# An antibody Fv against an Apibacter monooxygenase

Target monooxygenase: MILIQLSFDFPPSMMGEELVKVGKDLADSINNEAGFISKIWTENPETGKAGGIYLFENKETAENYMDMHAKRIQGLGIEKFDVQYFSVNETLSKINRGI

Starting Fv: VH: QVQLVQSGAEVKKPGSSVKVSCKASGGSKAFLAIGWVRQAPGQGLEWVGSVVIMFEKTNYARKFQGRVTITADKSSNIAYMELTSLRFEDTAVYYCARIKFNFKSPYGPPLNSTLDVWGQGTTVTVSS VL: QSALTQPPSASGSPGQSVTISCTGTYNDDDYELIVSWYQQHAGKVPKLMIFETSRRPSGVPDRFSGSKSGNTASLTVSGLQAEDEADYYCSSPIDVNARYVFGGGTKLTVL

The site is largely helical. Val22, Asp25 and Leu26 lie along one helix and Met68, Arg72 and Leu76 along another, with loops around Phe10 and Gly77 nearby. The starting Fv engages this surface through all three heavy-chain CDRs.

Binder residues carry HC or LC, for heavy or light chain, and unlabelled residues belong to the target. Numbering is sequential along each chain. Nothing here is measured: structures and binding outcomes alike are computed.

## CDR-H2 and CDR-H3

The first trial is HC F55W. The phenylalanine rests against Phe10, Pro11, Gly77 and Ile78 in the target's loops. With this mutation, the predicted affinity falls. Tryptophan keeps those neighbours and adds a hydrogen bond to the Leu76 backbone, but HC Lys57 loses Gly77. The larger ring may crowd this corner, and the starting Fv remains the working design.

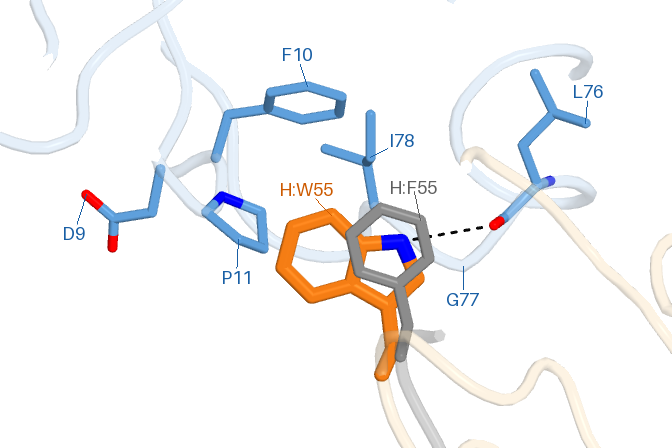
HC F55W near Phe10, Pro11 and Leu76 to Ile78, with the old side chain gray, the new one orange and target residues blue. In every panel, a dashed line is a polar contact in that particular model; the description keeps to bonds found in a majority of the models.

Next is HC K104L/G108K. HC Lys104 forms a salt bridge with Asp25, while the glycine has no stable contact. Here the pair raises predicted binding and is carried forward. HC Leu104 gives up the salt bridge but lies against Asp25 and Ser29, and HC Lys108 reaches Met68, although HC Pro109 loses Lys71. Broader packing across both helices may explain the gain, but neither mutation can be credited alone.

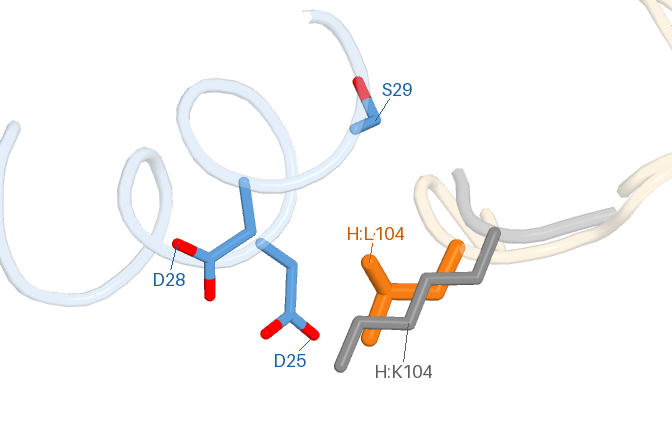
HC K104L beside Asp25, Asp28 and Ser29.

HC F103L replaces a ring that touches Asp25, Leu26, Arg72 and Leu76. In predicted binding, the variant is severely impaired, and it is dropped. No reliable bound arrangement emerges, so there are no new contacts to read. Leucine is plausibly too small to bridge the two helices as the ring does.

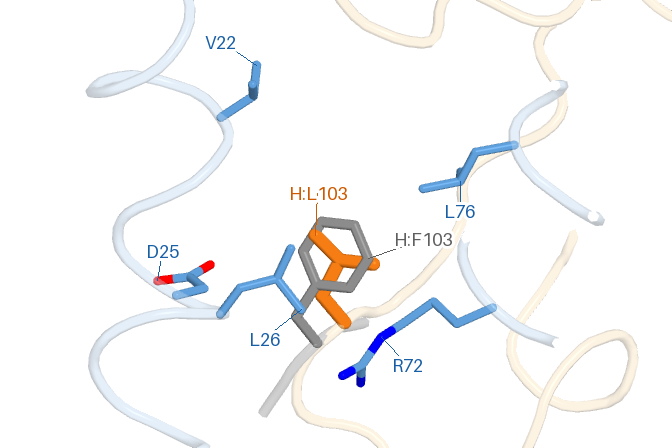
HC F103L among Val22, Asp25, Leu26, Arg72 and Leu76.

HC K57Y changes a lysine that hydrogen-bonds to the Gln74 backbone and lies along Gly77 and Glu79. When it is introduced, the modelled complex is much weaker, so lysine stays. The variant cannot be placed on the target with confidence. A rigid, neutral ring may be a poor substitute for a flexible cation between a backbone carbonyl and a glutamate.

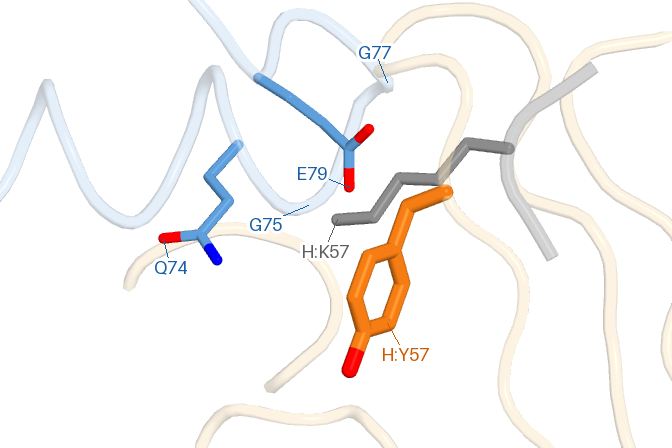
HC K57Y, overlaid on the earlier design's pose, near Gln74, Gly75, Gly77 and Glu79.

## CDR-H1, CDR-L3 and the surface around Gly75

HC A30V/LC A98L enlarges two alanines, the first touching only Val22 and the second making no lasting contact. The variant's affinity is estimated to be higher than that of the working design, and both mutations are kept. HC Val30 now meets Met14, Glu18 and Leu19 as well as Val22, while LC Leu98 reaches Gly75. Both may fill spare room, though their contributions are not separated here.

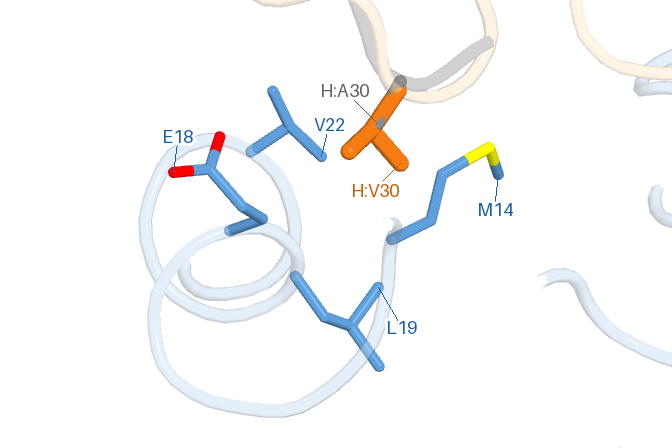
HC A30V with Met14, Glu18, Leu19 and Val22.

HC K29L/LC I94L alters two residues that have no consistent partner on the target. The pair has essentially no effect on predicted binding and is not adopted. HC Leu29 only grazes Met14 and LC Leu94 stays out of contact, so both are probably too peripheral to matter much.

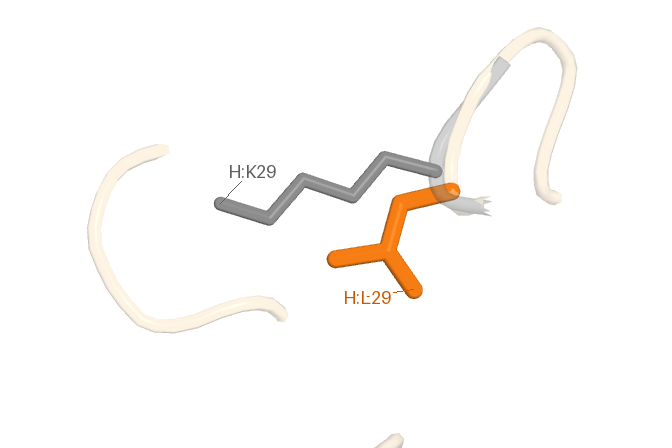
HC K29L, with no target residue near enough to draw.

HC F101V/LC L98V trims the side chains resting on Leu76 and Gly75, respectively. With these mutations, the computed affinity stays about where it was, and the working design stands. HC Val101 still reaches Leu76, while LC Val98 just brushes Gly75. Apparently neither the ring nor the leucine's full reach is essential.

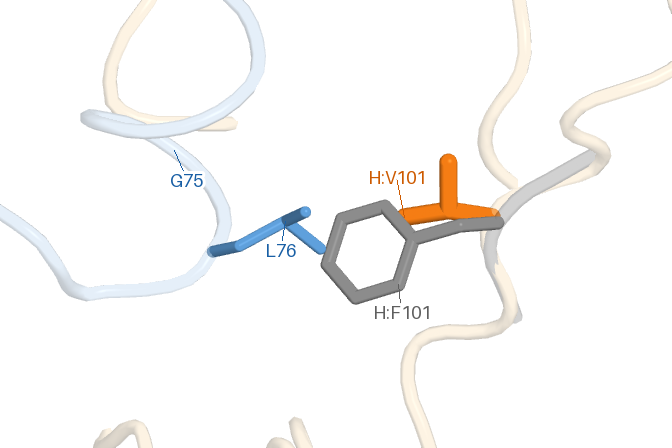
HC F101V next to Gly75 and Leu76.

## CDR-H3 along the helices

HC L104K/K108R changes the leucine now lying against Asp25, Asp28 and Ser29, and the lysine on Met68. Here the pair keeps predicted binding roughly steady and is not taken up. HC Lys104 regains its salt bridge to Asp25 but loses the other packing, and HC Arg108 holds Met68 while pairing with Glu33. Exposed salt bridges often barely repay the cost of shedding water, which may apply here. Leucine is evidently not the only workable choice at HC 104.

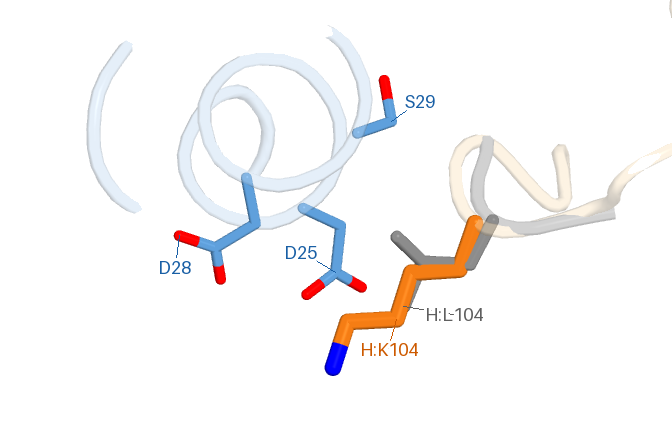
HC L104K beside Asp25, Asp28 and Ser29.

HC P109Q replaces a proline in contact with Met68 and Arg72. In predicted binding, the variant is improved, and it becomes the working design. The glutamine itself makes no stable contact. Instead, HC Pro110 settles against Met68, Lys71 and Arg72, while HC Phe31 loses Val22. The benefit is probably indirect: releasing one proline's backbone constraint may let its neighbour sit better on the helix.

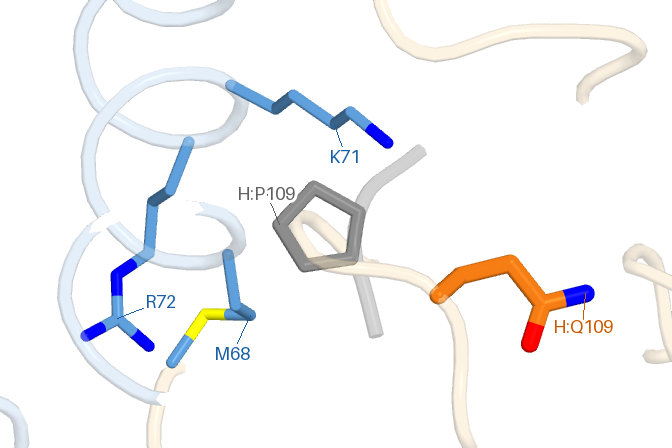
HC P109Q near Met68, Lys71 and Arg72.

## Around Arg72 and Leu76

HC F31V/P110E changes that neighbouring proline, along with a ring touching Phe10, Met14 and Leu76. When the pair is introduced, the complex is predicted to be far weaker, and both mutations are discarded. HC Val31 falls out of contact, and HC Val30 loses Met14, Glu18 and Leu19. HC Glu110 keeps Lys71 and Arg72, without salt bridges, but loses Met68. New contacts from HC Leu32 to Val22 and HC Met54 to Phe10 do not compensate. Lost hydrophobic packing is the likely cause, and either mutation could be responsible.

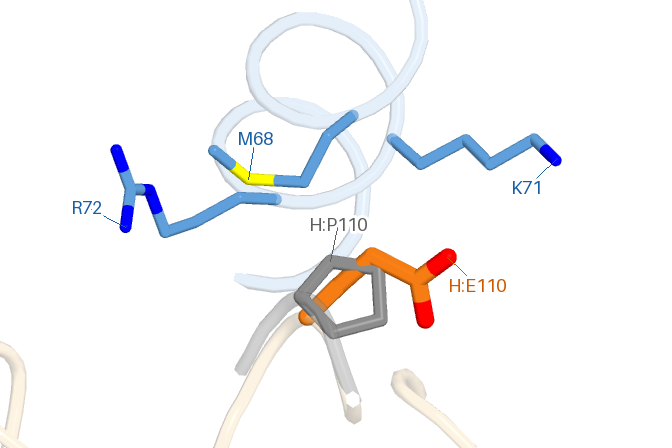
HC P110E facing Met68, Lys71 and Arg72.

HC F103L is now tried in the updated working design, where the ring still spans Asp25, Leu26, Arg72 and Leu76. The variant's affinity is estimated to be far lower, so phenylalanine stays. The leucine touches Leu76 and its backbone hydrogen-bonds to Arg72, but it misses Asp25 and Leu26. HC Leu104 also loses Asp28 and Ser29, suggesting that the ring holds this stretch of loop against their helix.

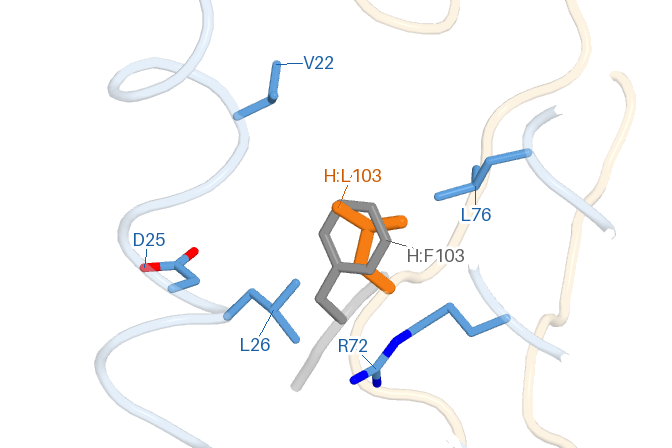
HC F103L with Val22, Asp25, Leu26, Arg72 and Leu76.

HC F31W enlarges the ring lying against Phe10, Met14 and Leu76. The mutation has no appreciable effect on predicted binding and is left out. Tryptophan retains Leu76 but exchanges the other partners for Leu19, Val22 and Leu26, which looks like an even trade of hydrophobic surface.

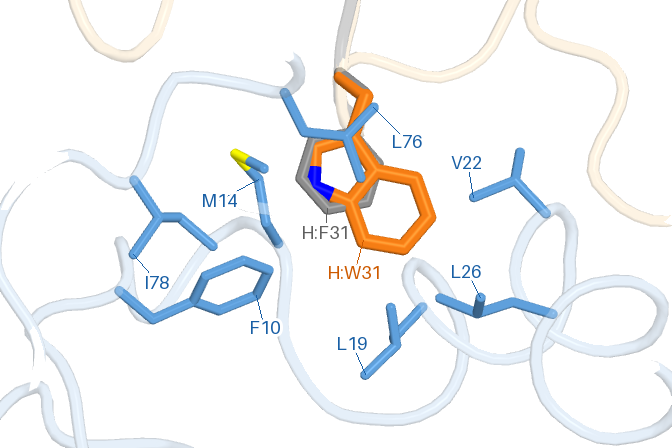
HC F31W among Phe10, Met14, Leu19, Val22, Leu26 and Leu76.

HC F103L/LC Y100F changes the ring between the helices and a tyrosine with no lasting target contact. With this pair, the predicted affinity falls sharply, and neither is kept. HC Leu103 reaches Leu26 and Leu76 and makes the backbone hydrogen bond to Arg72, but loses Asp25. LC Phe100 remains uninvolved, so the loss probably comes from HC F103L.

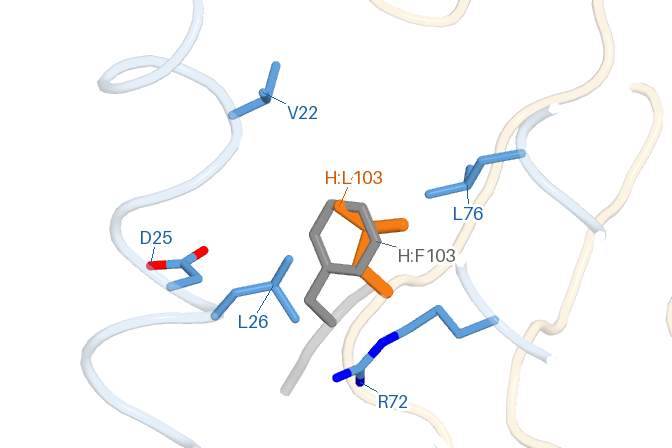
HC F103L near Asp25, Leu26, Arg72 and Leu76.

HC F103L/LC D28N couples the same ring replacement with neutralizing a CDR-L1 aspartate that has no stable target partner. Here the mutations greatly lower predicted binding and are dropped. LC Asn28 gains no contact, and HC Leu103 keeps only Leu76 and the backbone bond to Arg72. HC Leu104 picks up Leu26 while losing Asp28, a shift that apparently cannot replace the ring.

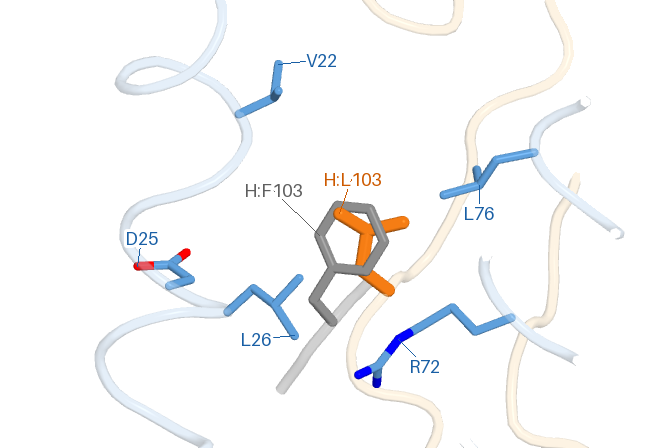
HC F103L beside Val22, Asp25, Leu26, Arg72 and Leu76.

HC T58I/F103L changes a CDR-H2 threonine that does not engage the target, together with the bridging phenylalanine. In predicted binding, the variant is strongly impaired, and the working design stands. HC Ile58 finds no partner, HC Leu103 misses Asp25 and Leu26, and HC Leu104 loses Asp28 and Ser29. The resemblance to HC F103L alone points to the missing ring.

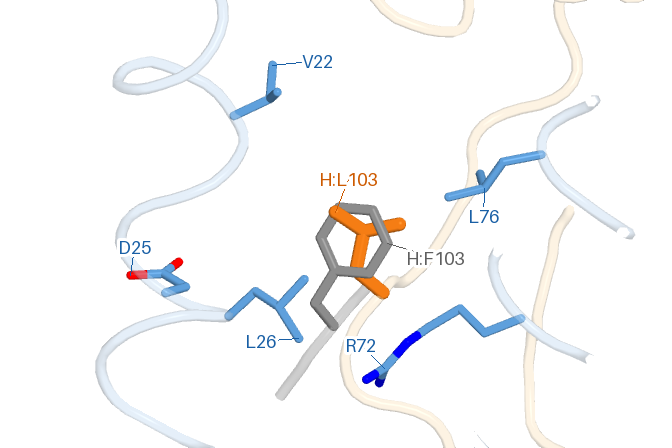
HC F103L amid Asp25, Leu26, Arg72 and Leu76.

## The whole interface

The best design carries HC A30V/K104L/G108K/P109Q and LC A98L. It is predicted to bind far better than the starting Fv, with a confidently modelled interface.

Final Fv: VH: QVQLVQSGAEVKKPGSSVKVSCKASGGSKVFLAIGWVRQAPGQGLEWVGSVVIMFEKTNYARKFQGRVTITADKSSNIAYMELTSLRFEDTAVYYCARIKFNFLSPYKQPLNSTLDVWGQGTTVTVSS VL: QSALTQPPSASGSPGQSVTISCTGTYNDDDYELIVSWYQQHAGKVPKLMIFETSRRPSGVPDRFSGSKSGNTASLTVSGLQAEDEADYYCSSPIDVNLRYVFGGGTKLTVL

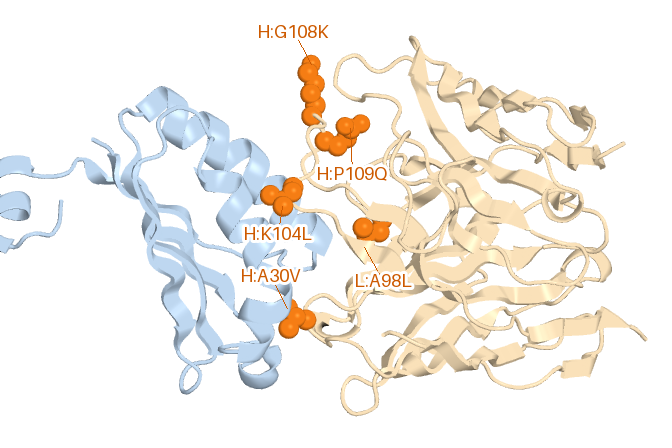
The final complex, with the target pale blue, the binder pale orange and side chains that differ from the start as orange spheres.

The predictions favor a hydrophobic core around Leu76, with HC Phe103 bridging the helices and HC Val52 and HC Leu111 alongside. HC 31 accepts phenylalanine or tryptophan, and HC 101 appears to tolerate valine. Against the target's loops, they prefer phenylalanine at HC 55 and a flexible, hydrogen-bonding lysine at HC 57.

At the edges, they favor added packing, as in the paired changes to HC Val30 with LC Leu98 and to HC Leu104 with HC Lys108. Glutamine at HC 109 seems to help by letting HC Pro110 meet the helix, whereas extra salt bridges bring no net predicted gain. The changes to avoid are leucine at HC 103, tyrosine at HC 57, the HC F31V/P110E pair and, less severely, tryptophan at HC 55.